Interviewer: The target is a trafficking protein particle complex subunit: MAVCVSVIGKENSPLYVWVGSGREELHLHYLAHTGLDVIQEKITSVTKTPGDTRDLYLGLLYATEEYKVFGYTTNTRIKFVIITDAANTTLRDNEIRMMFRRLHSLYTNVVCNPFYIPGHQISSREFDKGVAALVAGN

The starting nanobody, numbered sequentially along its chain, is: ELQLVESGGGLVQAGGSLTVSCAASGRTSGIRNMGWSRQAPGKERELVAVILGDGSTLYADTVKGRFTISRDNAKNTLYLQMNSLKPEDTAMYYCAAMWIDNGVYEYWGQGTQVTVSG

Modelled complex:
Amino acid sequence: MAVCVSVIGKENSPLYVWVGSGREELHLHYLAHTGLDVIQEKITSVTKTPGDTRDLYLGLLYATEEYKVFGYTTNTRIKFVIITDAANTTLRDNEIRMMFRRLHSLYTNVVCNPFYIPGHQISSREFDKGVAALVAGN
Amino acid sequence: ELQLVESGGGLVQAGGSLTVSCAASGRTSGIRNMGWSRQAPGKERELVAVILGDGSTLYADTVKGRFTISRDNAKNTLYLQMNSLKPEDTAMYYCAAMWIDNGVYEYWGQGTQVTVSG
């Protein structure tokens, strides 16, 4: 099951972090930030041409004994990180990909609100409810 | 290849201060993020402080304001300054590092014991 969902801004500042009940928040923040470092390494090690925007989903970034860390980047350099239990067999790659697409849609709704200031933390009841539904499998 | 060795643990009275150190050696160029975890007898290991590759720091609520993590990159040494120590801080303190170079690897030291009495 998903245990952490993160939205990270262009300058790698956290815009939103959700951590599952009963999970150690600092540890999951640490793992998510390591995921950003992996995303950055993948981007800098691959020669990109303008207009070469294929799949935004990066897949599994890395795994530890306890967790699997998945990544996604938008064309505007916003990054998403989803962490699952390593023993989780119910969330397959397609389901993780769909979770990122739903998260991207939720984020888009936030930035289309003219009162939202880009780069600031996301503070929205609708966004909170959307993330809760996403981690519950809705 | 990467080795982490902690030192500086010991016995200290409640309210006192102690600094523990972690020397990194070997293939240190891949180290990005480092931290301190602790494990009390019969409890799970918990991360208490992190210093990230960009120098930013994060703390568990239980130690915030009392503990300070810092890093000397020239010496490849991580520090944890612990002030206002409480008996609940008694634990084996482990240095941790995330090594990133064509993969992510988690490294741990053998730990240094901190005992807070009183």
């Amino acid at each position: 099951m998903a245990v952490c969902v993160s939205v990270i801004g262009k300058e790698n500042s956290p815009l939103y972090v959700w951590v599952g009940s009963g999970r150690e928040e600092l540890h999951l923040h640490y793992l998510a930030h390591t995921g950003l470092d992996v995303i950055q390494e993948k981007i800098t090690s691959v020669t990109k041409t303008p207009g070469d925007t294929r799949d935004l989903y990066l897949g599994l970034l890395y795994a530890t004994e306890e967790y699997k860390v998945f990544g996604y980047t938008t064309n505007t350099r916003i990054k998403f990180v989803i962490i699952t239990d390593a023993a989780n067999t119910t969330l397959r790659d397609n389901e993780i990909r769909m979770m990122f697409r739903r998260l991207h849609s939720l984020y888009t709704n936030v930035v289309c609100n003219p009162f939202y200031i880009p780069g600031h933390q996301i503070s929205s009841r609708e966004f909170d409810k959307g993330v809760a539904a996403l981690v519950a499998g809705n | 290849e990467l080795q982490l060795v902690e030192s500086g643990g010991g016995l200290v009275q409640a309210g006192g201060s102690l600094t523990v150190s972690c020397a990194a050696s070997g293939r240190t160029s891949g180290i990005r993020n480092m931290g301190w975890s602790r494990q009390a007898p019969g409890k799970e290991r918990e991360l208490v402080a992190v210093i990230l590759g960009d120098g930013s720091t994060l703390y568990a609520d239980t130690v915030k304001g009392r503990f300070t993590i810092s890093r000397d990159n020239a010496k490849n040494t991580l520090y944890l300054q612990m002030n206002s120590l409480k008996p609940e801080d008694t634990a084996m303190y482990y240095c941790a590092a995330m090594w990133i170079d064509n993969g992510v690897y988690e490294y741990w030291g053998q730990g240094t014991q901190v005992t807070v009495s009183g």

Designer: All structures and binding outcomes here are computed predictions, not laboratory measurements.

Interviewer: The first step is L58E in the binder's CDR2, where leucine rests against target L26. Would ordering it give me a better binder?

Designer: Yes, a better one is predicted. Glutamate keeps that contact and also packs against and hydrogen bonds to target H29, which may explain the gain. Elsewhere, binder R32 gains a salt bridge to target E41. This becomes the incumbent, the design we build on.

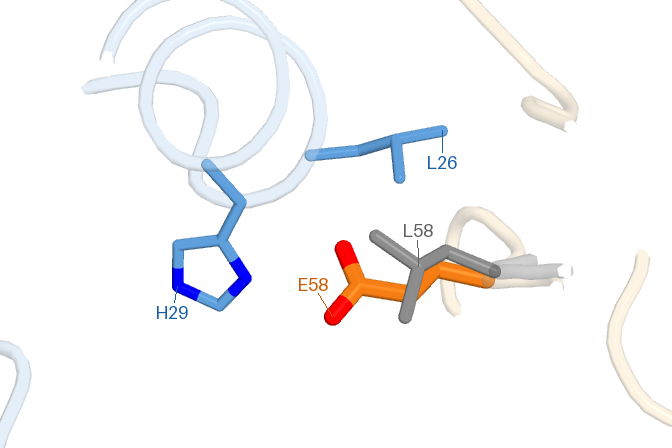
L58E beside target L26 and H29, with the old side chain gray, the new one orange and target residues blue. Here and below, any dashes link polar atoms that lie close in one sampled model; the text goes by what most predictions agree on, which may be fewer bonds.

Interviewer: Next come E58G, M98L and V104T. Binder E58 holds target L26 and H29; in CDR3, M98 meets target Y30 and T34, and V104 meets target Y62. Are these likely to hurt?

Designer: Yes, they are predicted to hurt badly, and no reliable pose emerges. Trimming three contacting side chains may remove too much, but I cannot single one out.

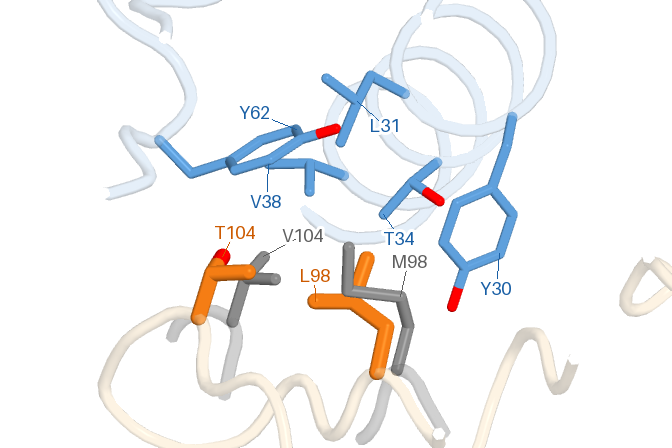
M98L and V104T near target Y30, T34 and Y62.

Interviewer: Take E58L, A96M and V104Q. These replace the partners of target H29 and Y62, plus a CDR3 alanine that grazes target Y30. Is affinity left intact?

Designer: No, predicted affinity drops sharply. There is no trustworthy pose to inspect, though leucine cannot make the glutamate's hydrogen bond, and glutamine may be too polar for the valine's site.

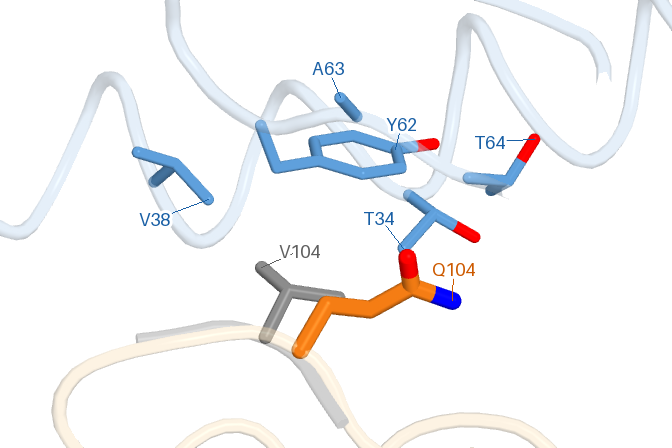
V104Q near target V38, Y62 and T64.

Interviewer: In CDR1, M34 only brushes target Y30. How does M34F compare with the incumbent?

Designer: It falls short in predicted affinity. Phenylalanine makes equally little contact, while binder L52 gains target Y30 and binder E106 loses target T64. These shifts don't clearly explain the loss. This position usually faces a nanobody's core, where a ring might disturb the loops.

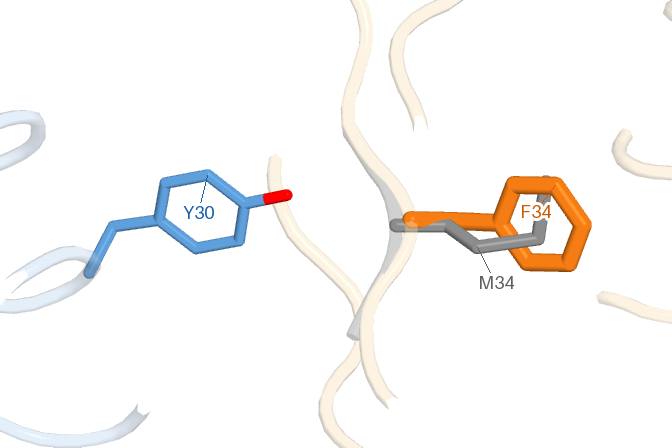
M34F beside target Y30.

Interviewer: Now K32 replaces arginine in CDR1 (R32K), alongside V50I in CDR2 and D101G in CDR3. The arginine pairs with target E41, the valine lies against target L26 and Y30, and the aspartate has no lasting contact. What happens to affinity?

Designer: It is predicted to rise, and all three mutations enter the incumbent. Lysine and isoleucine keep the same partners, and binder M98 now reaches target Y62. Removing a negative charge near acidic target E41 may help, though no variant isolates that effect.

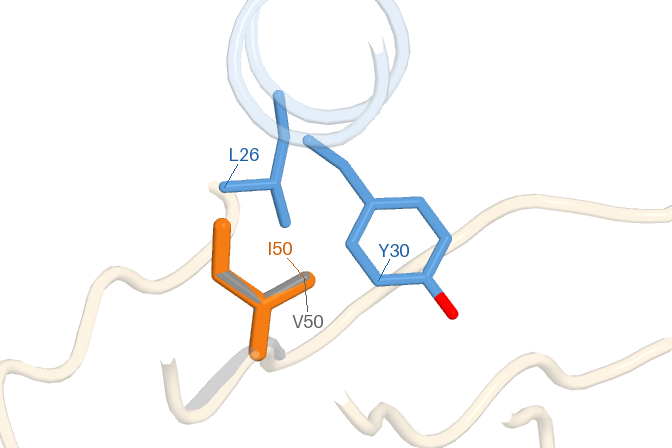
V50I beside target L26 and Y30.

Interviewer: I only have budget for improvements. Binder M98 contacts target Y30, T34 and Y62, while binder A96 skims target Y30 and binder E106 skims target H27, Y30 and T64. Does the CDR3 set A96Y, M98W and E106L qualify?

Designer: It doesn't; predicted binding goes far down, with no dependable pose. Two large new rings may overcrowd the space around target Y30.

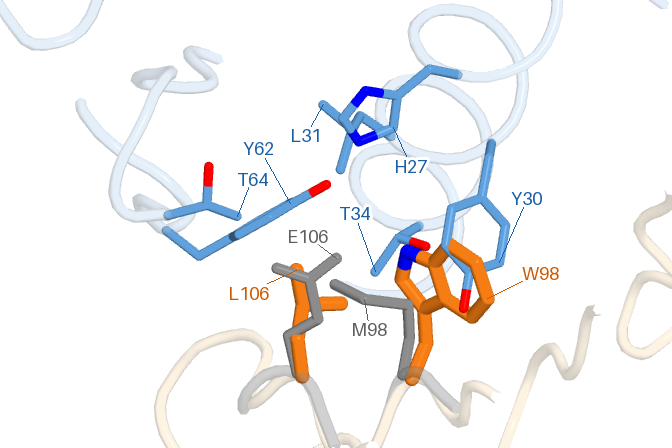
M98W and E106L, laid onto the earlier design's pose, near target H27, Y30, Y62 and T64.

Interviewer: Binder V104 leans on target Y62. Would ordering V104I alone get me a better binder?

Designer: No, the prediction is a far worse one. Isoleucine keeps target Y62 and adds target V38, but binder N33 loses its hydrogen bond to target D37 and gains one to the backbone of target Y30. The extra bulk may shift the binder enough to spoil a more valuable interaction.

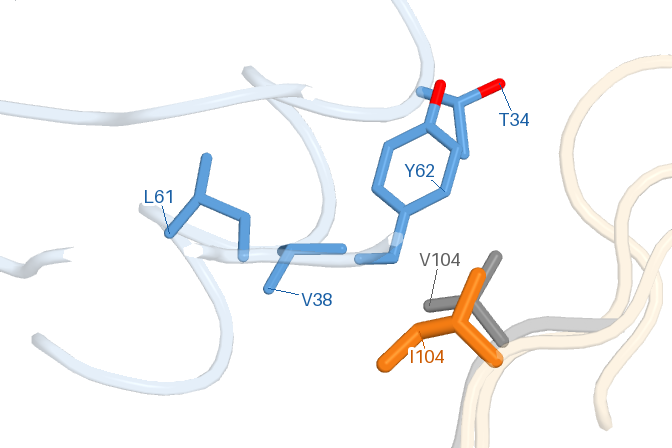
V104I near target V38 and Y62.

Interviewer: Are G30S, I50V and M98R likely to hurt? The CDR1 glycine has no stable partner, the isoleucine touches target L26 and Y30, and the methionine spans target Y30, T34 and Y62.

Designer: Yes, severe harm is predicted, and the binder's placement is uncertain. I suspect the cost of burying arginine's charge in a largely nonpolar site, though the mutations are not separated.

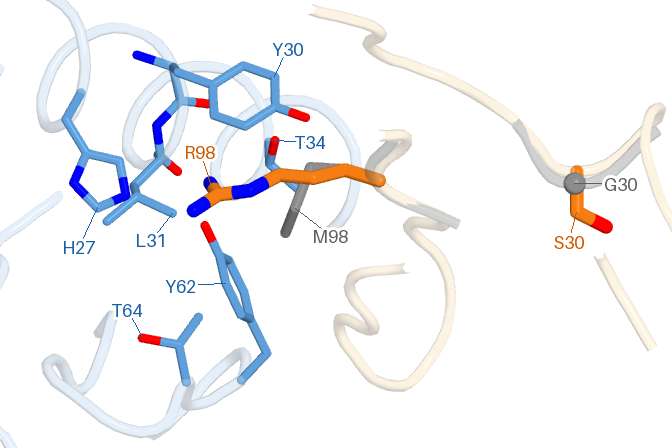
M98R and G30S, with target Y30, T34 and Y62.

Interviewer: In CDR1, N33 sits against target Y30 and hydrogen bonds to target T34 and D37. Does affinity survive N33T together with I50V and M98L, which alter two more partners of target Y30?

Designer: No, computed affinity falls steeply, leaving no convincing pose. Threonine may not reach both of asparagine's polar partners, and branched leucine may fit less easily than flexible methionine.

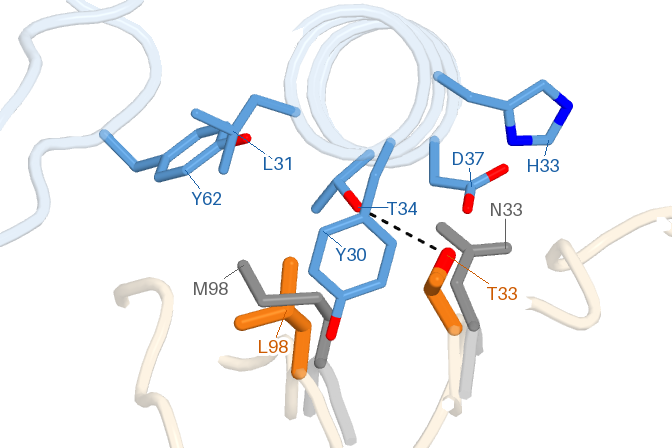
N33T and M98L near target Y30, T34 and D37.

Interviewer: How does a variant with K32R, I50V and M98F compare? The lysine pairs with target E41, and the other two flank target Y30.

Designer: It is predicted to fall short of the incumbent. Arginine keeps the salt bridge, and phenylalanine adds target L31 and T64. However, valine loses target L26, binder E58 loses its hydrogen bond to target H29, and binder I100 leaves target T34. The ring may win its contacts at other residues' expense.

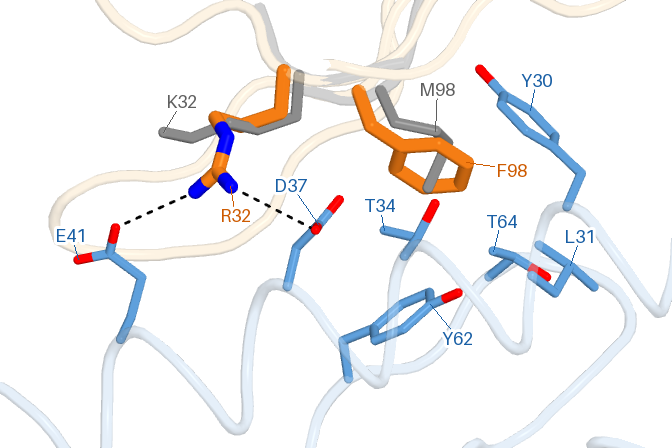
M98F and K32R with target Y30, L31, E41 and T64.

Interviewer: What do N33W, I50V and E58H do to affinity? They replace the hydrogen bonding partners of target T34, D37 and H29, and the isoleucine on target L26 and Y30.

Designer: They lower it greatly in the prediction. Valine keeps its partners, but tryptophan bonds to target T34 without D37, and histidine leaves target L26 and H29 for Y30. Losing those two hydrogen bonds plausibly contributes.

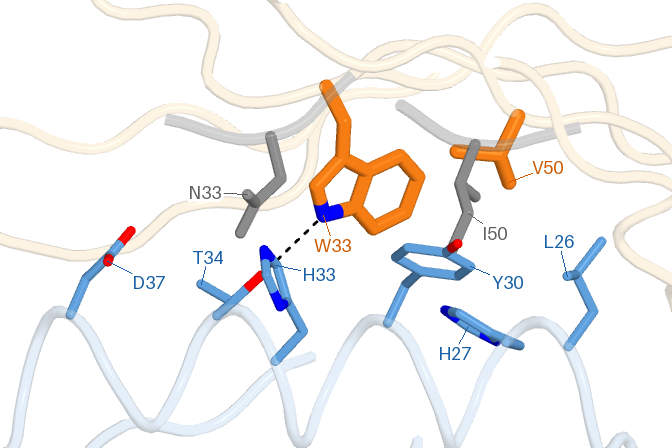
N33W and I50V near target L26, Y30, T34 and D37.

Interviewer: Binder M34 and G35 make only glancing contact with target Y30, while I100 in CDR3 presses on target T34 and D37. Do M34I, G35D and I100N earn a place in my budget?

Designer: They don't; expected binding plunges, and no credible pose remains. Aspartate may not fit where glycine sits, and asparagine may give up useful nonpolar packing.

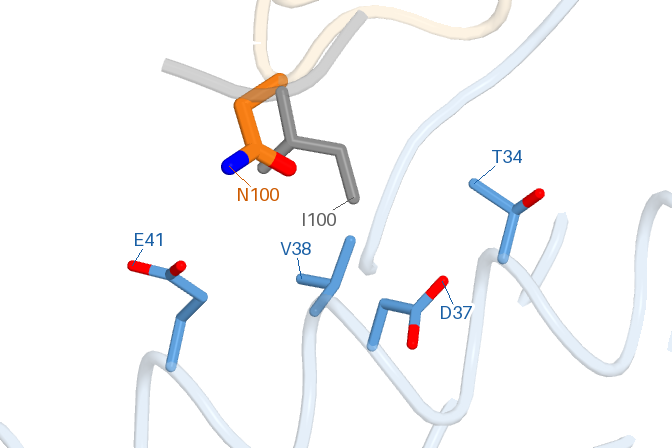
I100N, laid onto the earlier design's pose, near target T34 and D37.

Interviewer: Binder K32 forms a salt bridge with target E41. Would K32R by itself give me a better binder?

Designer: No, an about equivalent one is predicted, so lysine stays for this step. Arginine bridges to both target D37 and E41 without a clear benefit. Either positive side chain seems to suit this acidic patch.

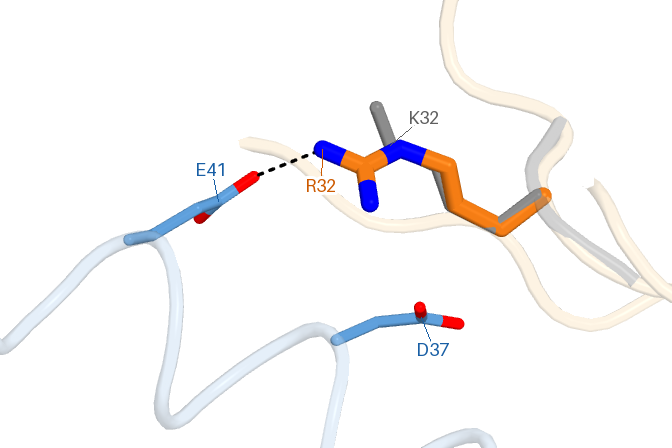
K32R beside target D37 and E41.

Interviewer: Would L52I, D54E and E106Y hurt? In CDR2, L52 touches target H33 and D54 has no consistent partner; binder E106 lies at the fringe of target H27, Y30 and T64.

Designer: Yes, they are expected to hurt a great deal. Without a reliable pose the cause is unclear, though tyrosine could crowd the CDR3 side of the interface.

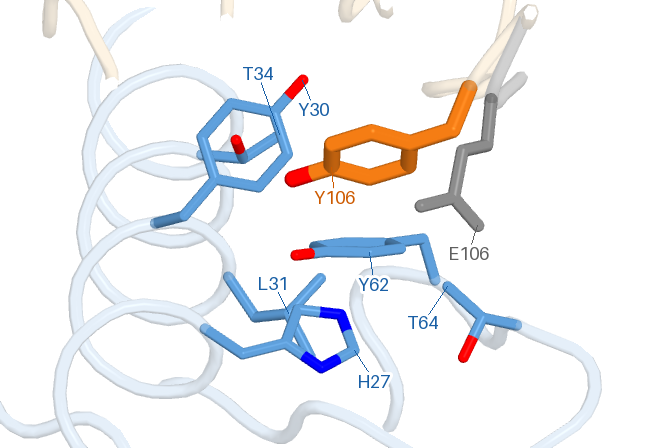
E106Y, laid onto the earlier design's pose, near target H27, Y30 and T64.

Interviewer: Consider I50V, L52Y and M98F. The leucine contacts target H33, and the other two share target Y30. Is affinity preserved?

Designer: Yes, predicted affinity is about the same, and the incumbent stays. Tyrosine covers target Y30 and H33, and valine keeps target L26 and Y30. Phenylalanine again adds target L31 and T64, while binder I100 again loses target T34. Gains and losses may cancel.

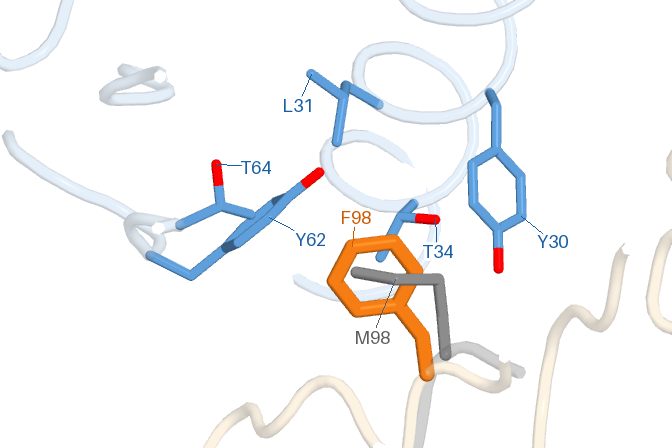
M98F among target Y30, L31, T34, Y62 and T64.

Interviewer: How do N33Y, G35E and E58G measure up? The asparagine bonds to target T34 and D37, the glycine grazes target Y30, and the glutamate bonds to target H29.

Designer: Far below the incumbent in predicted affinity, with no well-defined pose. Replacing both hydrogen bonding side chains while pushing a charge toward target Y30 probably asks too much.

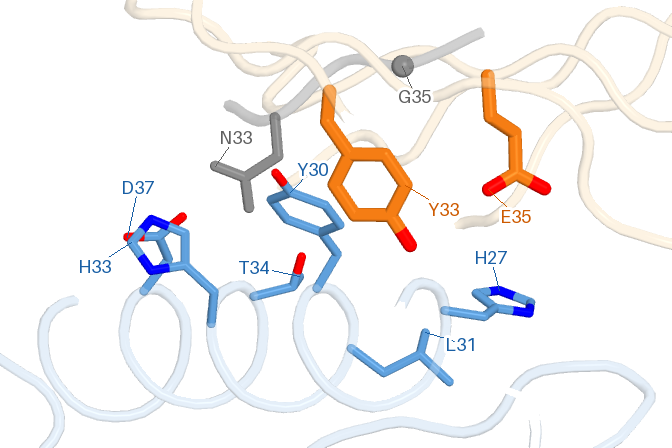
N33Y and G35E near target Y30, T34 and D37.

Interviewer: What do K32R, I50V and L52Y do together? The lysine pairs with target E41, the isoleucine meets target L26 and Y30, and the leucine meets target H33.

Designer: They raise predicted affinity, making a new incumbent. Those contacts all persist, while arginine adds packing against target D37 and tyrosine adds target Y30. Tyrosine's broad ring plausibly suits its two aromatic neighbours. K32R alone is neutral, but that doesn't tell us how the three share the credit.

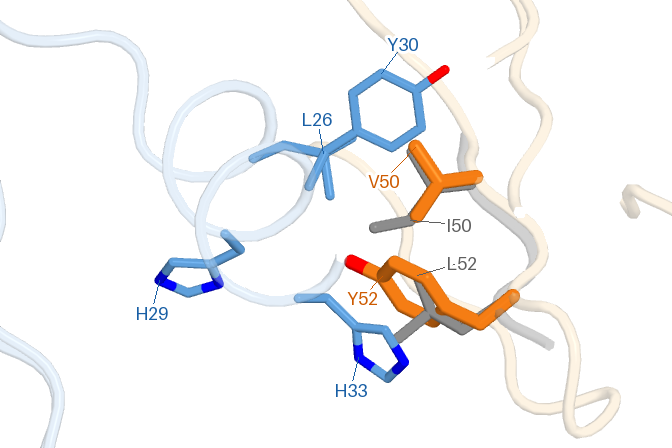
I50V and L52Y near target L26, H29, Y30 and H33.

Interviewer: Binder I100 still rests on target T34 and D37. Does I100S qualify as an improvement?

Designer: It doesn't; modelled binding goes down. Serine loses both contacts and scarcely reaches target E41. It is probably too small to cover that surface, and new contacts from binder M98 and E106 apparently don't compensate. Isoleucine stays.

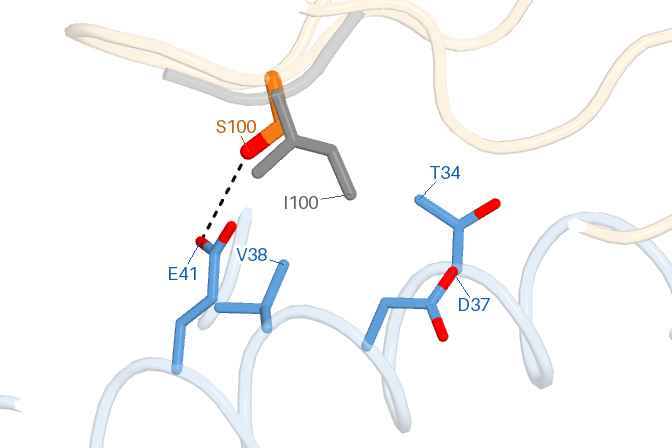
I100S near target T34, D37 and E41.

Interviewer: Which design is best overall?

Designer: The one differing from the start by L52Y, L58E and D101G, which is predicted to bind far better, with a confidently modelled interface: ELQLVESGGGLVQAGGSLTVSCAASGRTSGIRNMGWSRQAPGKERELVAVIYGDGSTEYADTVKGRFTISRDNAKNTLYLQMNSLKPEDTAMYYCAAMWIGNGVYEYWGQGTQVTVSG

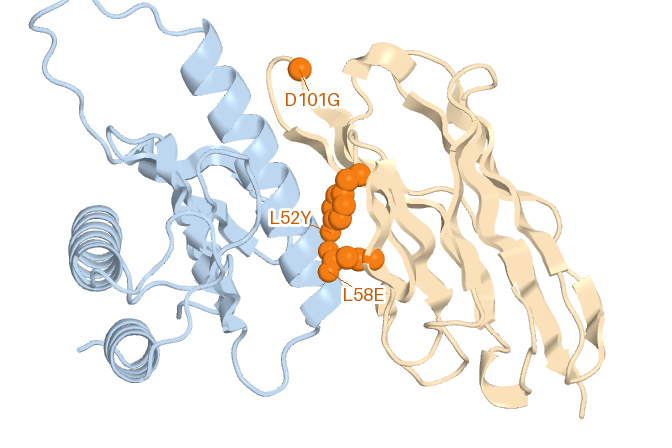
The final complex, with the target pale blue, the binder pale orange and side chains that differ from the start as orange spheres.

Interviewer: What does this target want from a binder?

Designer: The predictions favor close packing along the target helix from L26 to E41. Target Y30 is central, surrounded by the binder's nonpolar L47, V50 and M98 and aromatic Y52, although framework L47 is never varied. Binder I100 supplies nonpolar bulk against target T34 and D37, and compact V104 meets target Y62.

They also favor matched polar partners: asparagine at binder position 33 for target T34 and D37, glutamate at 58 for target H29, and arginine or lysine at 32 for target E41.

They disfavor phenylalanine at binder position 34, serine at 100 and even one extra carbon at 104. No variant replacing binder N33, G35, A96 or M98 improves, though those mutations always come in groups. Extra contacts alone are a poor guide, since they can arrive with the loss of an existing hydrogen bond.